# Designing a minibinder against a GNAT family N-acetyltransferase

One lysine stands out at this site on a GNAT family N-acetyltransferase from Alcaligenaceae: it meets both the greasy and the acidic side chains of our 91-residue starting binder.

Target: MLVEAASLCLVDQDLTLRLDITCHHNPVEGWPAFYQFSMQQNDQIAGVIHLRIGDQAELTGHLGHIGYEVFPDFRGQRFALRATQLLLPLARQNGLQELWITCNPDNVPSLKTCMRLGADYIDQVPVPEDCPMYERGERVKCRFRLRL

Starting binder: GFEKYLKQAKNILGLDDKKLEKVEKKLEKLKNKKDEDDIVAFLGVIIIGVLIDDDDDDNDDDDEELSKKFKKFYKKVFELKEEELKKKKKK

Predicted structure:
Amino acid sequence: MLVEAASLCLVDQDLTLRLDITCHHNPVEGWPAFYQFSMQQNDQIAGVIHLRIGDQAELTGHLGHIGYEVFPDFRGQRFALRATQLLLPLARQNGLQELWITCNPDNVPSLKTCMRLGADYIDQVPVPEDCPMYERGERVKCRFRLRL
Amino acid sequence: GFEKYLKQAKNILGLDDKKLEKVEKKLEKLKNKKDEDDIVAFLGVIIIGVLIDDDDDDNDDDDEELSKKFKKFYKKVFELKEEELKKKKKK
């Protein structure tokens, strides 16, 4: 069961995370539970970040607990790093003892984010063939682990 | 060992000799602990770690261009690894 987050004030200077979606675990479809936040700067939507909660194999495999996108006009302000840092207390409140983050091996901004976050690089894992990532041409994910 | 990969890091990623020495030292440390296939998987992460440690500006404006260079770099690394595997099988 996801911790209630609707009243959380998640702010780092000019960056605000606004909760868009809370989706509880769906055992019929097998999805992990997750929060979706928008990243906002000065009332503009700068990106999106997901926090996925669970211990399913995909979360410690190719998916990770954190997924994000910073829109092109808002890059270069370390929003992915800052947004992830803002979500660490919520991840702890949901009982996560470690946070897994994955990225493509050639995704330099995300690699830097994981390293600046202090996460440990673990290995690379294949993207499953029945995954939308595979359809997009992604074949391998670097896995990082942050102890909470 | 790692000379062919370090050559590509210099040529494609533009690493100077100081950075190449740091990368090489970290790769040698891993060689004592991990299989060669694992070391290749660590190569990009080691390179990014060295770039971060060199008192780089917090401004990441050229990260998109560097990502394109990393794509080229990995393509070449995989080609070199495939060529080695073909030589092993033929022998």

That lysine, K112, shares a target helix with V108, L111, M115 and R116. The binder's helix 3 lies against this helix and target Y121, while its helix 4 also reaches the target loops bearing R75, R78, P105 and D106. All structures and outcomes here are computed, and none has been measured.

## 1. F2L, D63L, K76A

Q: Binder D63, on helix 4, touches target V108 and P109 and pairs with K112. Binder F2 and K76 have no steady partners. What happens if all three are swapped?

A: The predicted effect is strongly negative, and no reliable pose emerges. Losing the salt bridge may contribute, though the swaps cannot be separated.

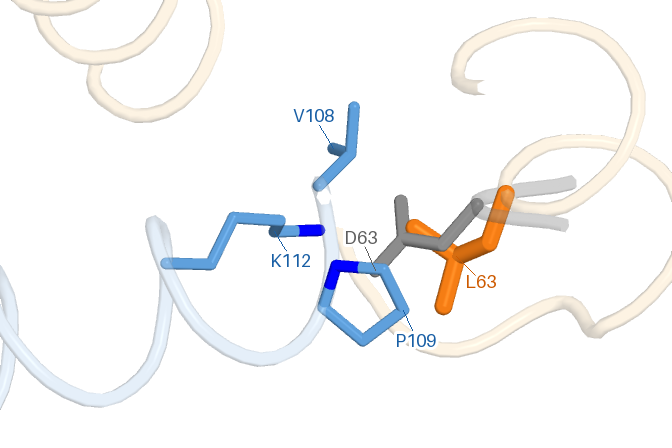
Binder swap D63L, old side chain gray and new orange, with target V108, P109 and K112 in blue. The close-ups each come from a single predicted structure, whose polar contacts are dashed; only those that persist from model to model count as bonds in the text.

## 2. D63N, Y74W

Q: Suppose binder D63 trades its salt-bridging acid for an amide, while Y74, resting on target P105, gains a larger ring?

A: The predicted effect is about neutral, so the starting design stays. N63 hydrogen-bonds to target K112, perhaps standing in for the salt bridge, and W74 still meets P105.

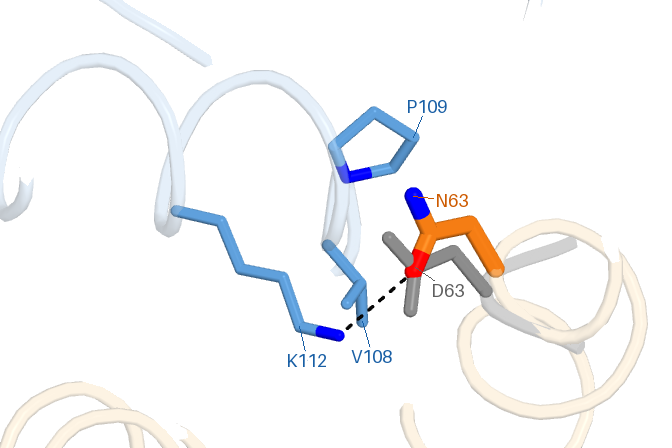
Binder swap D63N beside target V108, P109 and K112.

## 3. I52V, Y74L

Q: Binder I52, on helix 3, touches target K112 and M115. What if it shrinks, along with Y74 over target P105?

A: The predicted effect is positive, making this the best design so far. V52 keeps both partners, and L74 reaches target D106 as well as P105. Leucine may fit that loop better, but helix 3 loses some contacts, so the cause is uncertain.

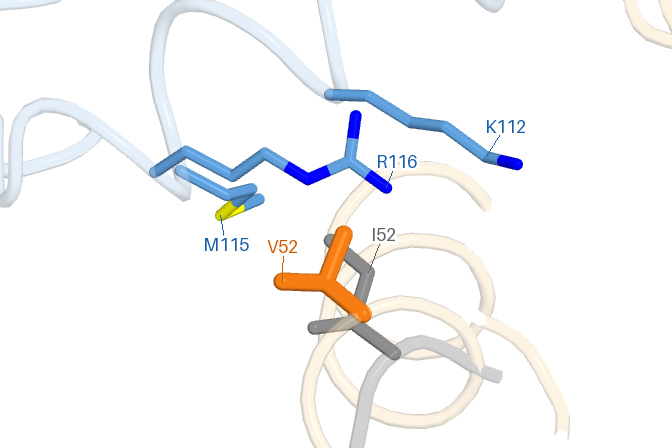
Binder swap I52V beside target K112, M115 and R116.

## 4. F42Y, L66V

Q: Binder F42 lies against target Y121, and binder L66 against target V108. How do an added hydroxyl and a shorter chain fare?

A: This variant has a strongly negative predicted effect. Both residues keep their partners, but binder D63 and E64 lose their salt bridges, suggesting that helix 4 shifts.

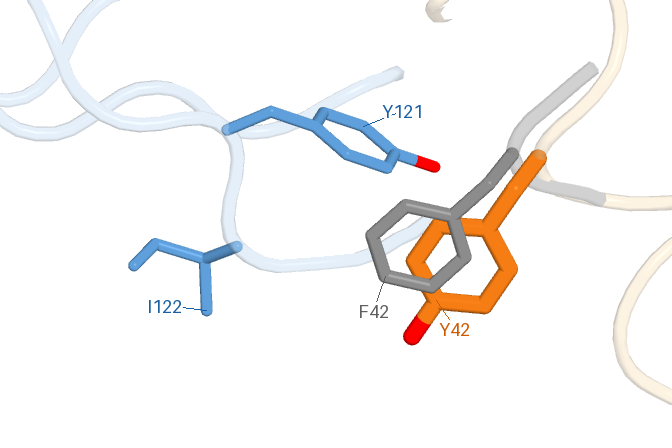
Binder swap F42Y beside target Y121 and I122.

## 5. F42V, I48L, D58Y

Q: Binder F42 meets target Y121, I48 nestles among target V108, L111 and K112, and loop residue D58 pairs with target R78. What comes of changing them together?

A: The predicted effect is large and negative. V42 keeps Y121 and L48 adds target M115, but Y58 merely leans on R78. Lost salt bridges, here and at binder E64, may be responsible.

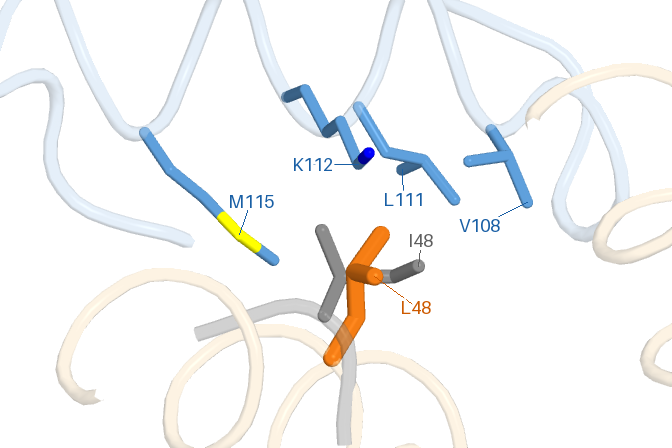
Binder swap I48L among target V108, L111, K112 and M115.

## 6. F42L, L74I

Q: What about removing the binder's ring beside target Y121 and moving the branch of L74, which touches target P105 and D106?

A: Here the predicted effect is negative. L42 still meets Y121, but I74 has no lasting contact. Branching nearer the backbone may keep it from the loop.

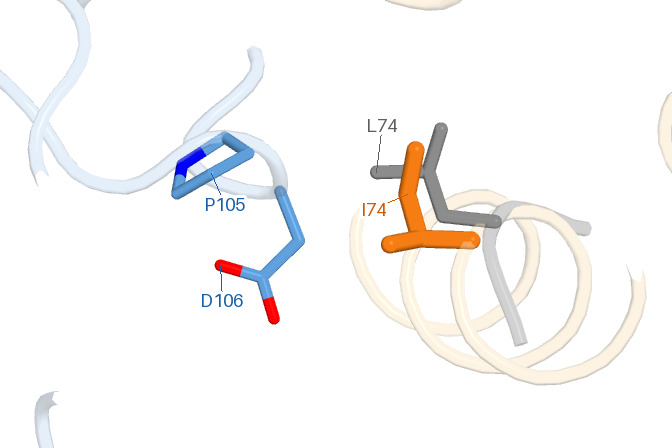
Binder swap L74I beside target P105 and D106.

## 7. D63N, E64S, K71L

Q: On binder helix 4, D63 and E64 pair with target K112 and R75, and K71 touches target D106. What if all three lose their charge?

A: The predicted effect is strongly negative, with no dependable pose. D63N was tolerated in variant 2, so suspicion falls on the other swaps or their combination with it.

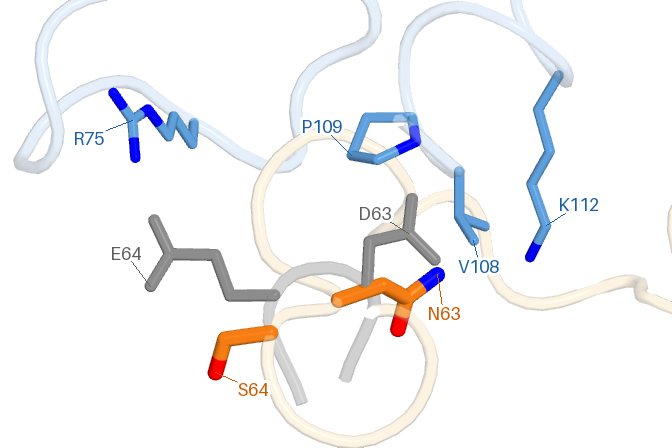
Binder swaps D63N and E64S with target R75, V108, P109 and K112.

## 8. N59F, L66I, F70M

Q: Binder L66 and F70 both rest on target V108, while loop residue N59 has no steady partner. How does a new hydrophobic set do?

A: Its predicted effect is negative. I66 and M70 keep V108, M70 adds target D106, and F59 grazes target K112. Binder D63 loses its salt bridge, possibly because reshaping position 66 disturbs the helix.

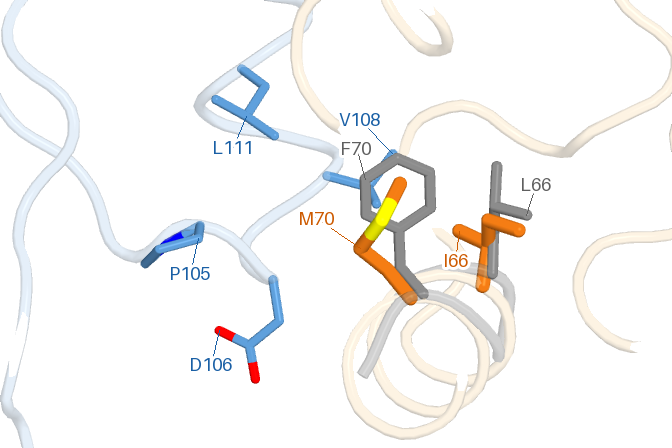
Binder swaps F70M and L66I with target P105, D106, V108 and L111.

## 9. F42H, G49N, K91N

Q: Binder F42 contacts target Y121, G49 only brushes target M115, and terminal K91 has no regular partner. What do histidine and two asparagines bring?

A: They bring a positive predicted effect, and this becomes the best design so far. H42 keeps Y121, N91 stays free, and both N49 and binder I48 now press on M115. Fuller packing around that methionine is a plausible reason, though no swap is isolated.

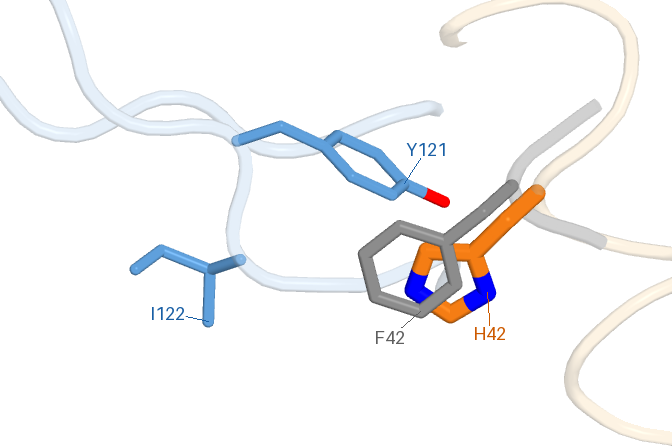
Binder swap F42H beside target Y121 and I122.

## 10. I48L, D60E

Q: Binder I48 touches target V108, L111, K112 and M115, and D60 pairs with target R78 and R116. Do two conservative swaps matter?

A: The predicted effect is strongly negative. Both positions keep their partners, although binder V45 slips off M115. The contacts do little to explain so large a drop.

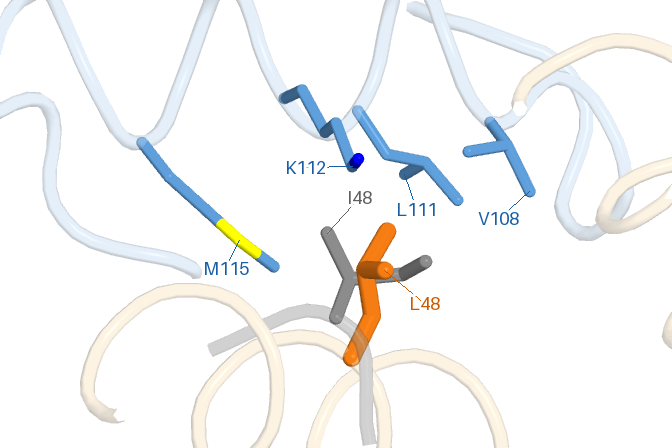
Binder swap I48L with target V108, L111, K112 and M115.

## 11. I48K, L66A

Q: What if binder I48 becomes a lysine amid those same neighbours, and L66, on target V108, is trimmed to alanine?

A: A large negative effect is predicted, and the binder finds no trustworthy placement. Burying a positive charge beside target K112 while removing hydrophobic surface is probably costly.

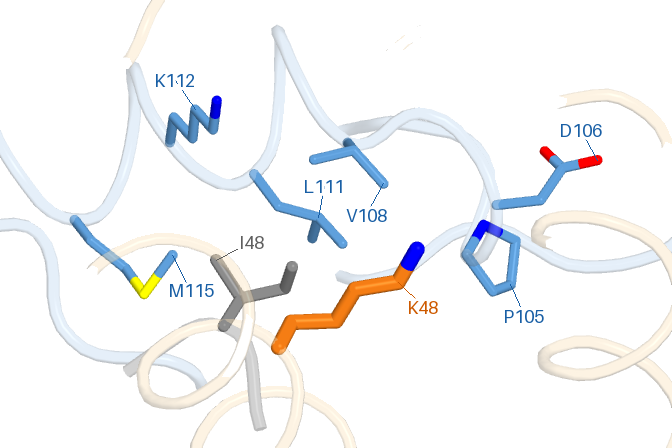
Binder swap I48K with target residues including V108, L111, K112 and M115.

## 12. I48W, D63W, L66Y

Q: Binder I48, D63 and L66 all face the target helix carrying V108 and K112. How do large aromatics fare there?

A: Their predicted effect is strongly negative, leaving the pose unresolved. Crowding is a likely cause, and tryptophan cannot supply D63's salt bridge.

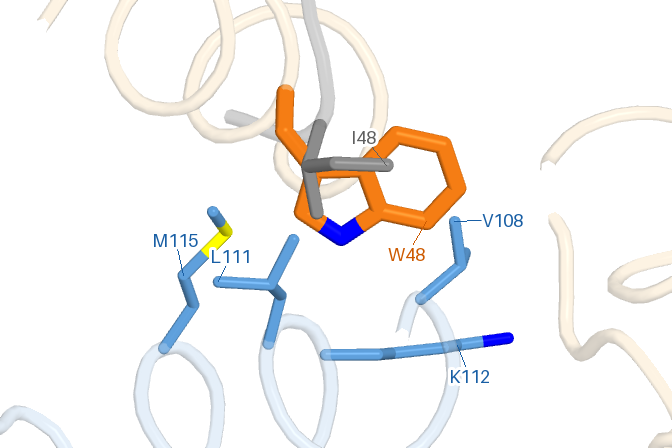
Binder swap I48W with target V108, L111, K112 and M115.

## 13. V45F, I48L

Q: Binder V45 sits against target M115 and Y121. Suppose it grows, while I48, spanning target V108 to M115, becomes leucine?

A: The predicted effect is sharply negative. F45 additionally reaches target F144, but L48 loses V108, so the ring may wedge the surfaces apart. However, every variant containing I48L has fared far worse, which also casts doubt on leucine's shape.

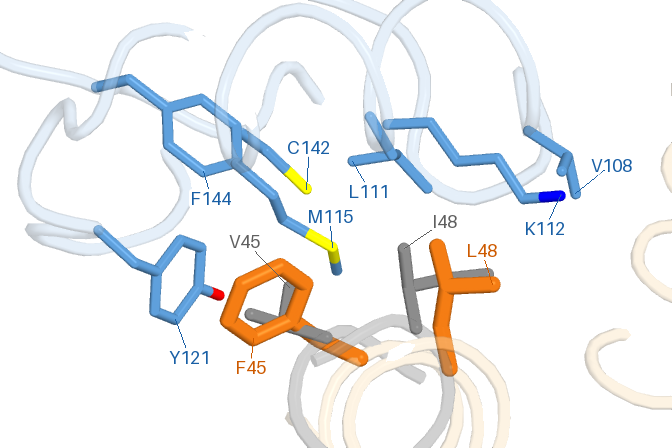
Binder swaps I48L and V45F with target residues including V108, M115, Y121 and F144.

## 14. D57V, L74I

Q: In the best design so far, loop residue D57 pairs with target K112 and R116, and L74 touches target P105 and D106. What follows from swapping both?

A: A strongly negative predicted effect follows. Neither new residue holds a steady contact. The lost salt bridges probably compound the loss at position 74.

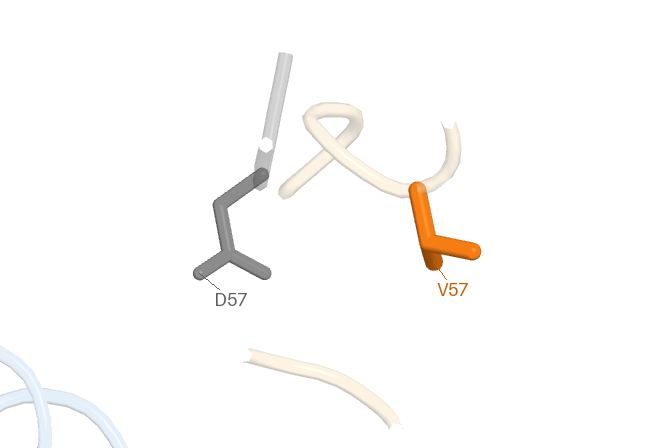
Binder swap D57V, with the old binder laid onto the new pose.

## 15. D38E, A41T

Q: On binder helix 3, D38 has no steady partner and A41 skims target Y121 and Q124. What if each grows a little?

A: The predicted effect is positive, giving a new best design so far. E38 remains free, T41 makes a backbone hydrogen bond with Q124, binder H42 hydrogen-bonds to Y121, and binder F70 meets target D106. The pair may help seat this end of the helix.

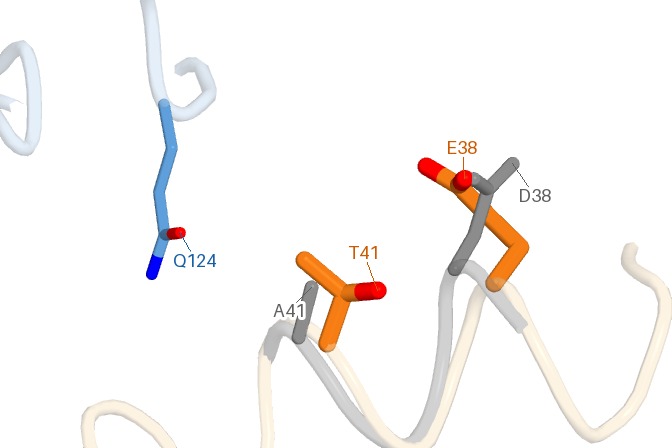
Binder swaps A41T and D38E with target Q124.

## 16. H42W, D60E

Q: Binder H42 touches and hydrogen-bonds to target Y121, while D60 bridges target R78 and R116. How do a bigger ring and a longer acid compare?

A: For this variant the predicted effect is negative. E60 keeps both salt bridges, and W42 touches Y121 without the hydrogen bond. That loss may matter, as may the extra bulk at either position.

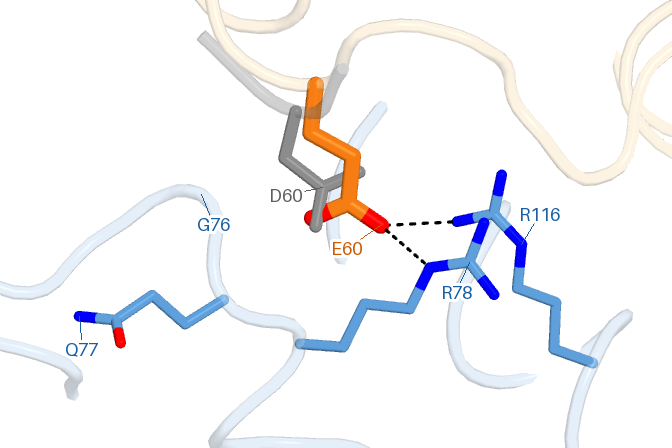
Binder swap D60E with target G76, Q77, R78 and R116.

## What this target wants

The best design overall is variant 15, which carries D38E, A41T, F42H, G49N, I52V, Y74L and K91N. Against the start, the predicted effect is strongly positive, and the interface is modelled with confidence.

Final binder: GFEKYLKQAKNILGLDDKKLEKVEKKLEKLKNKKDEDEIVTHLGVIIINVLVDDDDDDNDDDDEELSKKFKKFLKKVFELKEEELKKKKKN

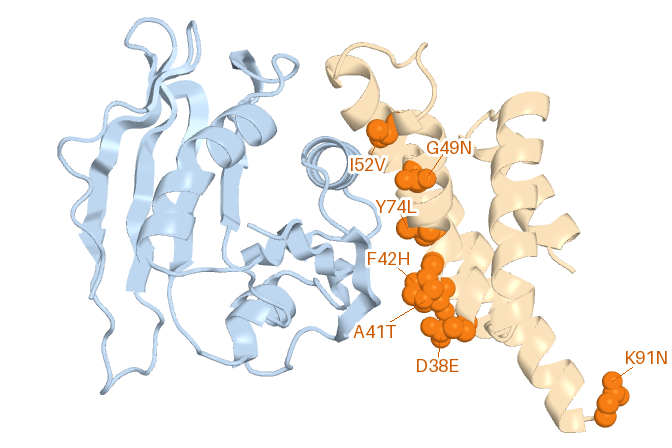
The final complex, target pale blue and binder pale orange, with side chains that differ from the start as orange spheres.

Because swaps always came in groups, preferences at single positions are inferences.

At the centre, the predictions favor modest, branched hydrophobic side chains: binder V45, I48 and V52 against target V108, L111, K112, M115 and Y121, with binder N49 also covering M115. Toward the target's strand, they favor compact polar residues, H42 at Y121 and T41 at Q124.

On helix 4, they favor keeping L66 and F70 on target V108, S67 hydrogen-bonded to the target backbone, and L74 on target P105 and D106. Binder acids D57, D60, D63 and E64 complement target R75, R78, K112 and R116, although asparagine appears tolerable at 63.

The predictions disfavor variants that trade those acids for hydrophobic residues, crowd the centre with aromatics, bury a positive charge there, or reshape I48 or L66. Even apparently mild swaps such as I48L, D60E and L74I appear only in variants with negative predicted effects.